Scientist: The surface in question is a mostly helical face of YqeY-like protein, with an adjoining loop, and the binder covering it is a nanobody.

Target: MIYMNLKEQLMADFKQALKDRDETAKNTISLARAAVKQYEVDHREELDDAGIQTLLQKQVKMRNDALSDFEKAGRQDLIDAYKSEIAILKKYLPEQLSTEKIAEIVRETAASMGIEGGKENMGKLMGAVMGKTKGLADGNEVRKQVMAFLG

Starting nanobody: QVQLQESGGGLVQAGGSLRLSCATSTHISNIYLLAWFRQAPGKEREFVAVLLMSDGRTDYANSVKNRFTISRDNAKNTVYLQMNSLKPEDTAVYYCAAILLSALIRLSGKPFNWGQGTQVTVSS

The predicted pose of the binder on its target:
Amino acid sequence: MIYMNLKEQLMADFKQALKDRDETAKNTISLARAAVKQYEVDHREELDDAGIQTLLQKQVKMRNDALSDFEKAGRQDLIDAYKSEIAILKKYLPEQLSTEKIAEIVRETAASMGIEGGKENMGKLMGAVMGKTKGLADGNEVRKQVMAFLG
Amino acid sequence: QVQLQESGGGLVQAGGSLRLSCATSTHISNIYLLAWFRQAPGKEREFVAVLLMSDGRTDYANSVKNRFTISRDNAKNTVYLQMNSLKPEDTAVYYCAAILLSALIRLSGKPFNWGQGTQVTVSS
């Protein structure tokens, strides 16, 4: 088995999309690679896998925001290509934690810190849980679960 | 920063046709997708049609399928909405909106850039 980082995986998948004549995958992956390259040029650095995942999450978010505008306009048969592009990008991203798993992490983290409740512990507990869930959970959902635990 | 300018609206009899234009201040190749939306008085804005620039795919609201066609003229940096068999229900302000490739590459700003709108009125 040959190990490939995400940058190498994106290139390999781009080449495969060309061979398969998969225009959606080709264009989606090309844009993702361009975003990585532009960031590296602008910041004069090379991104590791975590940095690439951060950029891909932003590309998913921008597409989801556009779909939300289409949904507000009452479209039931929204553009399948857009959803396909999101699915393609999500292949490179870790699966997100469920609300239940986030709540479990909050409880376990609080226990390890000796925290049983109280709003005065918000900053301390929030910081610790955010560290443990970085890249795997929405910050707003983490905040919700921390607040629910502390009362 | 892109500017979108709609034109071609007006008053037309039911059953008639109009062609709306959305002129862009940037080359068409810089656009990821361009969509038309419309908003009738007292109603929420609704989707009409979309063109994906990279592969030419289109999609339409059910209410306008087979009557409206979205197309482009790359030389003029313009996207069109051909509206045939118009009905009074099509009366609305029509907006074009675009997502730029640069917005996806640089990941900044809001996804859509909106035009000012053009009024279409279909009389019975």

Colleague: All structures and outcomes here are computational predictions rather than measurements, so experiments might show different effects on binding. Numbering runs sequentially along each chain, without an antibody scheme. Each variant is built on the incumbent, the best design so far, and compared with it.

Scientist: What do R57V in CDR2 and L107K in CDR3 do?

Colleague: The variant scores far below the starting design. Originally, R57 rests on target A81, and L107 on target L55, K58 and Q59. Lysine would put a positive charge beside K58, a plausible penalty, but the variant has no reliable pose and either mutation could be responsible.

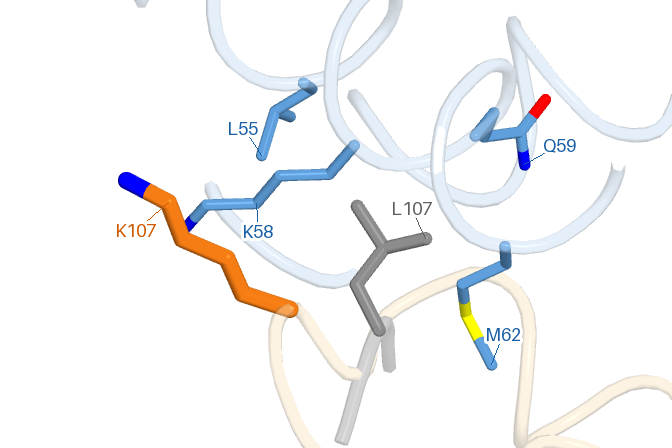
L107K near target L55, K58, Q59 and M62, with the variant laid onto the earlier pose (old side chain gray, new orange, target blue). Dashes in these pictures mark polar contacts in a single prediction; some don't hold up in repeat predictions, and the text doesn't count them.

Scientist: And I105S with R106A, both in CDR3?

Colleague: They are expected to reduce affinity sharply. I105 packs against target L31, A34 and Q38, while R106 lies along Q38 and forms a salt bridge with target D42. The placement is now uncertain, but these small replacements give up both nonpolar bulk and a complementary charge.

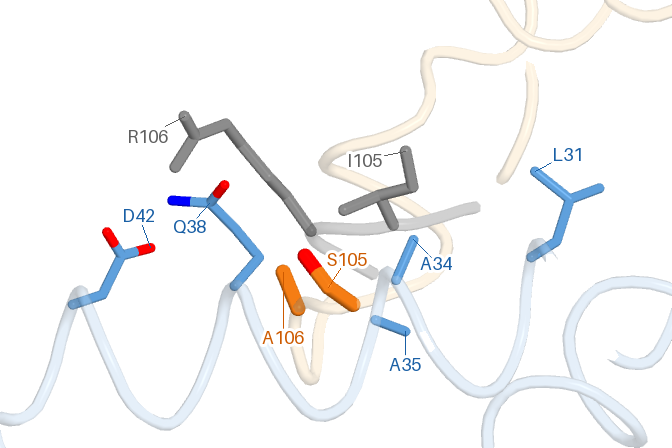
I105S and R106A with target L31, A34, A35, Q38 and D42.

Scientist: What about Y32T in CDR1?

Colleague: It is predicted to bind worse. The tyrosine contacts target L31, Y82 and E85, and hydrogen-bonds to E85. Threonine keeps a hydroxyl but probably lacks the ring's reach and surface, though no dependable pose confirms that.

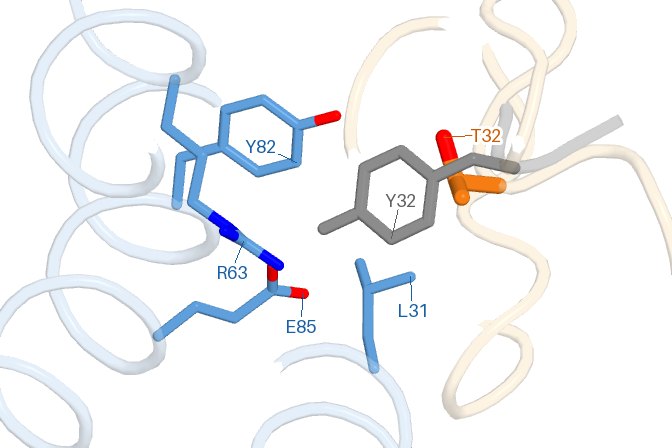
Y32T with target L31, R63, Y82 and E85.

Scientist: How does S54G in CDR2 fare alongside I105L?

Colleague: That pair is inferior by the score, and its docking is unclear. Glycine removes the serine that hydrogen-bonds to target N27. Leucine stays hydrophobic but branches differently, which may alter the fit against target L31 and A34. The two effects cannot be separated.

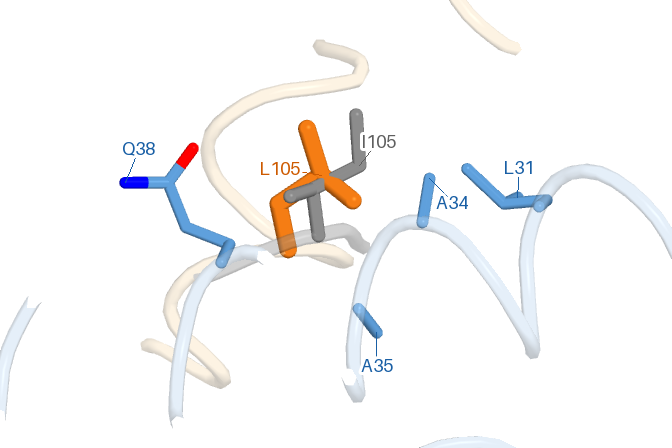
I105L with target L31, A34, A35 and Q38.

Scientist: Suppose CDR2 takes S54D and R57S.

Colleague: The prediction is that they are very harmful. The old side chains meet target N27 and A81, and the new ones cannot be placed with confidence. Adding an acid and removing a base makes the loop more negative, which may be unwelcome near target E85.

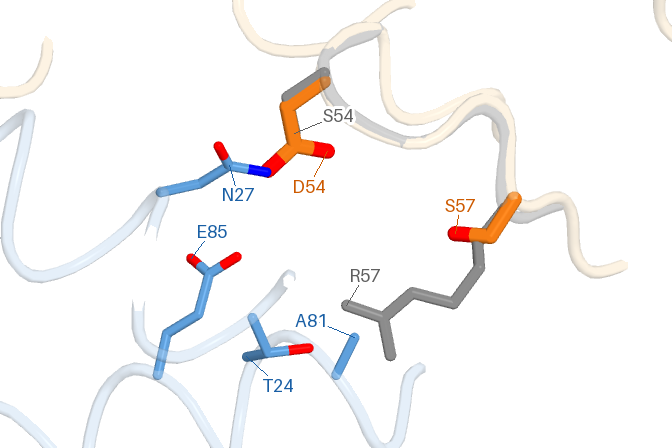
S54D and R57S near target T24, N27, A81 and E85, with the variant laid onto the earlier pose.

Scientist: What happens with L107R alone?

Colleague: It scores far below the incumbent, with no trustworthy pose. As a lone mutation, it shows that this position matters. Leucine presumably suits target L55 and the hydrocarbon stems of K58 and Q59, whereas arginine brings a charge that is costly to bury beside a lysine.

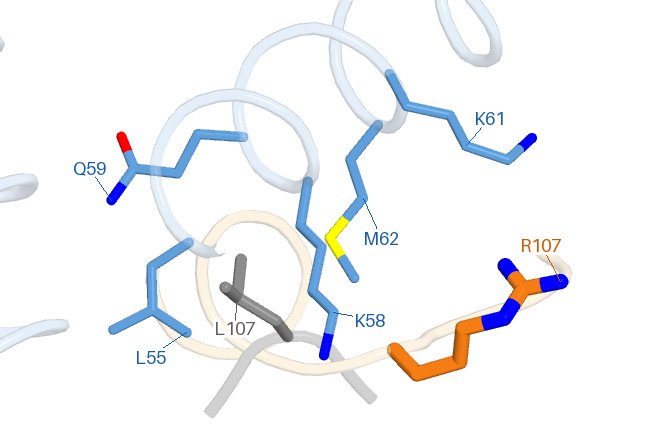
L107R with target L55, K58, Q59, K61 and M62.

Scientist: And L33A in CDR1, combined with I105L?

Colleague: Much worse binding is predicted, and the arrangement is unresolved. Alanine would shorten the side chain that leans on target Y82, while leucine reshapes the contact with target L31, A34 and Q38. I105L appears in both this pair and the S54G pair, but its own effect remains unknown.

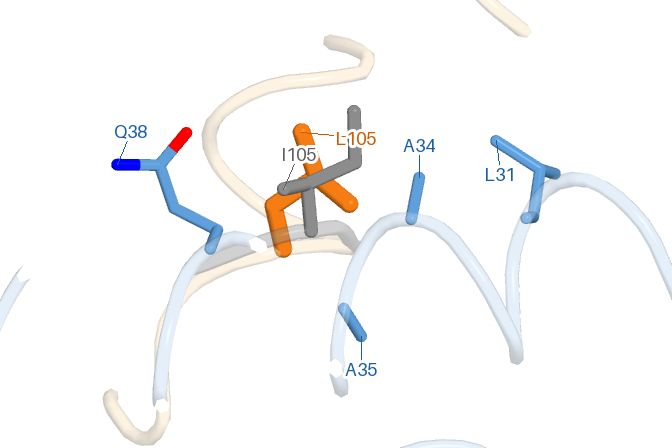
I105L near target L31, A34, A35 and Q38, with the variant laid onto the earlier pose.

Scientist: What comes of L52Q in CDR2 with F112L in CDR3?

Colleague: They are predicted to be harmless, with no gain. L52 only grazes target I79 and A81, and glutamine only grazes E85. F112 covers target A66, D69 and F70, of which leucine keeps D69. New packing may compensate, including nanobody I99 on target Y82 and P111 on target D65. The starting design remains the incumbent.

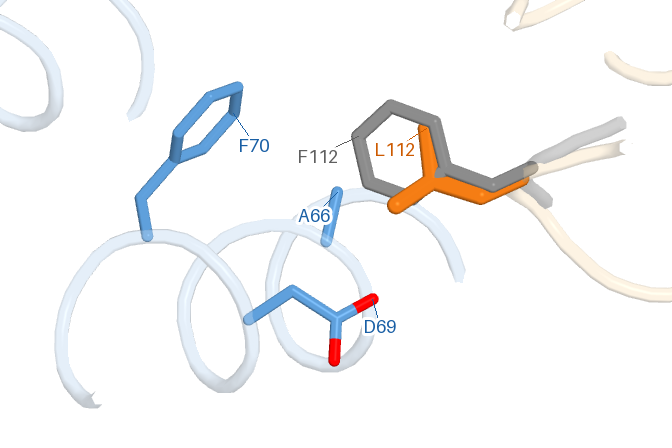
F112L with target A66, D69 and F70.

Scientist: How about D59G in CDR2?

Colleague: It scores about level with the incumbent. The aspartate sits near the like charge of target D77, and glycine removes that while scarcely reaching L78. Nanobody Y32 also gains a hydrogen bond to target R63. Apparently, relieving the repulsion is not enough.

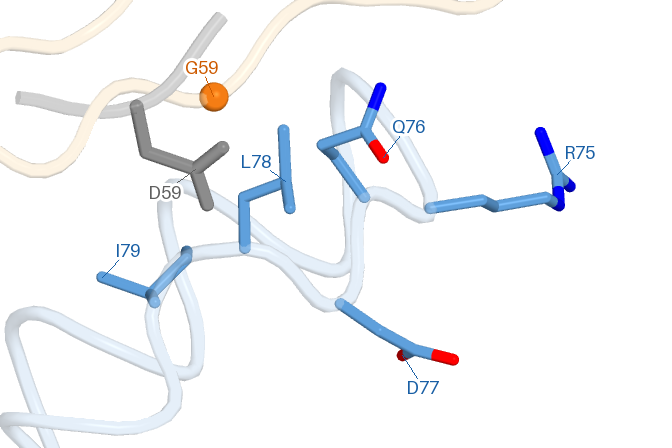
D59G with target R75, Q76, D77, L78 and I79.

Scientist: And D59Y at the same position?

Colleague: Expected affinity is essentially unchanged. Tyrosine replaces the like-charge pairing with packing on target D77 and L78. That looks favorable, so the contacts do not explain the tie. Neither replacement is kept.

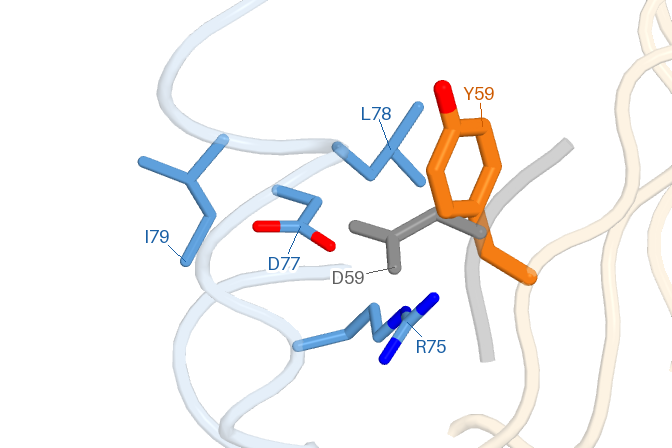
D59Y with target R75, D77, L78 and I79.

Scientist: What do L104D and P111I do in CDR3?

Colleague: Together they are far inferior by the score. L104 packs on target M62 and hydrogen-bonds through its backbone to Q59, while P111 just brushes target M62 and A66. With no credible new pose, I can only infer that an acid suits methionine poorly, or that losing proline loosens the loop.

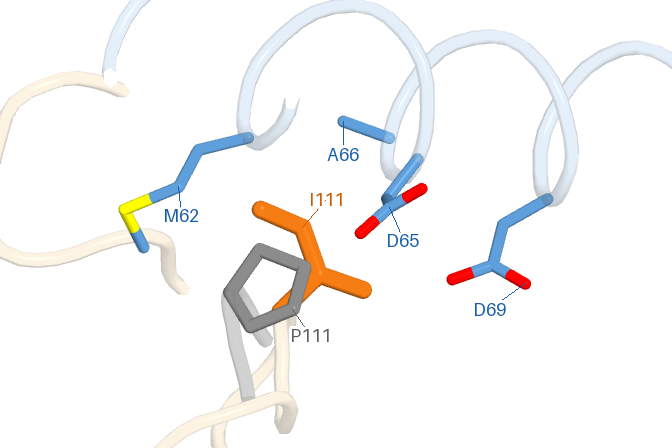
P111I near target M62, D65, A66 and D69, with the variant laid onto the earlier pose.

Scientist: What about R106N with L107G?

Colleague: A large drop in affinity is expected, and the binding geometry is uncertain. Asparagine cannot reproduce the salt bridge to target D42, and glycine has no side chain to lay against target L55, K58 and Q59. Either loss could matter.

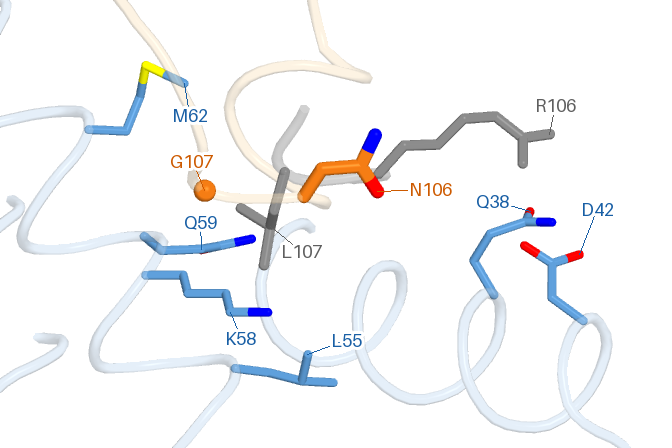
R106N and L107G with target Q38, D42, L55, K58, Q59 and M62.

Scientist: How does F112Y compare?

Colleague: It scores above the starting design and becomes the incumbent. The ring keeps target D69 and F70 but leaves A66, while nanobody L52 settles onto target A81. A hydroxyl may suit this partly polar spot, though it makes no evident hydrogen bond, so the reason is unclear.

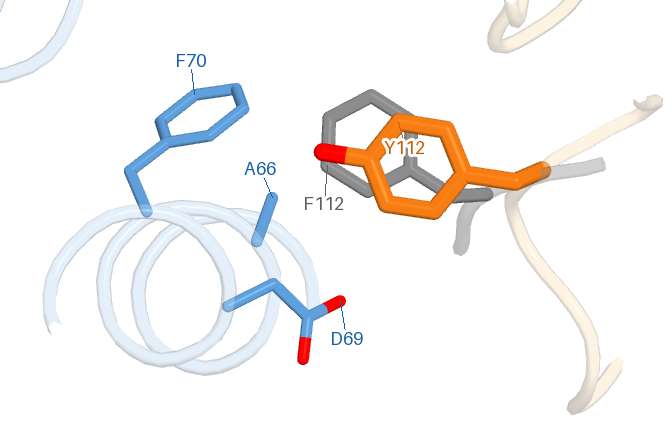
F112Y with target A66, D69 and F70.

Scientist: With Y112 in place, what do L52R and S54Q do?

Colleague: They are expected to enhance affinity, and both carry forward. Position 52 trades packing on target A81 for packing on L78 and a salt bridge with E85. Q54 hardly reaches target N27, which serine contacted. Nanobody Y112 now hydrogen-bonds to target D69, although framework F37 loses target F70. The salt bridge is an appealing explanation, but R52 is not tested alone.

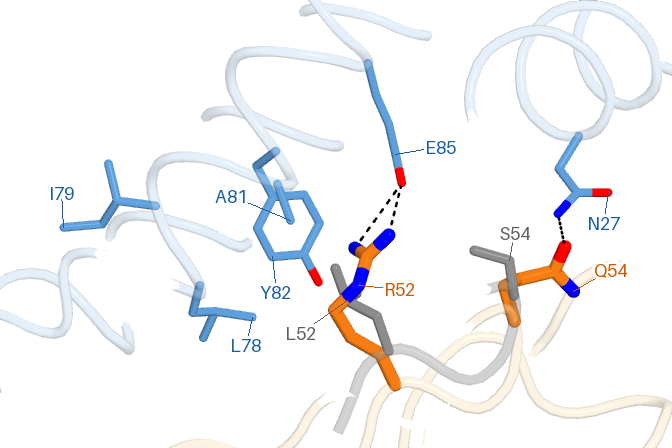
L52R and S54Q with target N27, L78, I79, A81, Y82 and E85.

Scientist: And I105S by itself on that design?

Colleague: It is predicted to be very harmful, so isoleucine stays. Serine contacts target A35 and Q38 but gives up L31 and A34. Nanobody Y32 also loses target Y82 and E85, and new hydrogen bonds from framework N62 to target A73 do not make up the deficit. This suggests that nonpolar bulk at 105 helps seat the binder.

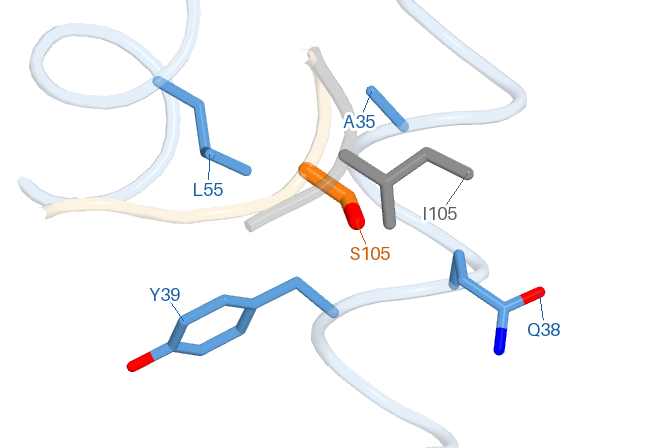
I105S near target A35, Q38, Y39 and L55, with the old binder laid onto the new pose.

Scientist: What happens when D59Y is paired with L104F?

Colleague: The variant is superior by the score, and both mutations are kept. In the incumbent, D59 packs on target R75 and L78 and forms a salt bridge with R75. Tyrosine instead packs on target F70, Q76, L78 and I79 and hydrogen-bonds to the E71 backbone. F104 loses the backbone bond to target Q59 but spans M62 and L31. Broader aromatic packing may explain the gain. D59Y was neutral alone, but on a different background, so neither mutation can take sole credit.

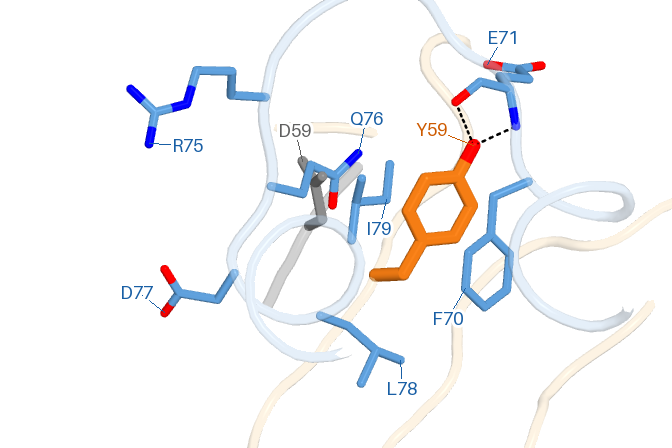
D59Y with target F70, E71, R75, Q76, D77, L78 and I79.

Scientist: Where does that leave the design?

Colleague: The overall best carries L52R, S54Q, D59Y, L104F and F112Y. It scores far above the start, with moderate confidence in its modelled interface.

Final nanobody: QVQLQESGGGLVQAGGSLRLSCATSTHISNIYLLAWFRQAPGKEREFVAVLRMQDGRTYYANSVKNRFTISRDNAKNTVYLQMNSLKPEDTAVYYCAAILLSAFIRLSGKPYNWGQGTQVTVSS

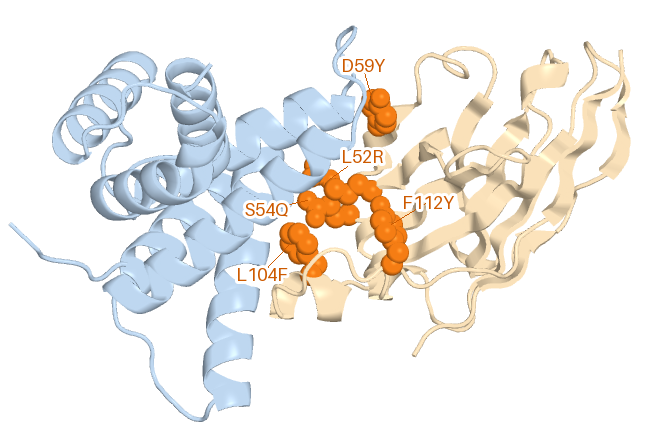
The final complex, with the target pale blue, the nanobody pale orange and side chains that differ from the start as orange spheres.

Scientist: So what does this target want from a binder?

Colleague: The predictions favor a hydrophobic CDR3 stretch: isoleucine at 105 against target A34 and Q38, leucine at 107 against target L55, K58 and Q59, and a large nonpolar residue at 104 over target M62. They also favor tyrosine at 32, near target Y82, and at 112, although Y112 has no clear contact in the final pose.

With less certainty, they favor tyrosine at 59 against target F70, L78 and I79, and arginines at 52 and 106 facing target E85 and D42. Positive charge appears useful where it meets an acid, but is disfavored at 107, beside target K58. Serine at 105 and threonine at 32 are also best avoided, as, on the weaker evidence of paired mutations, are acids at 54 and 104.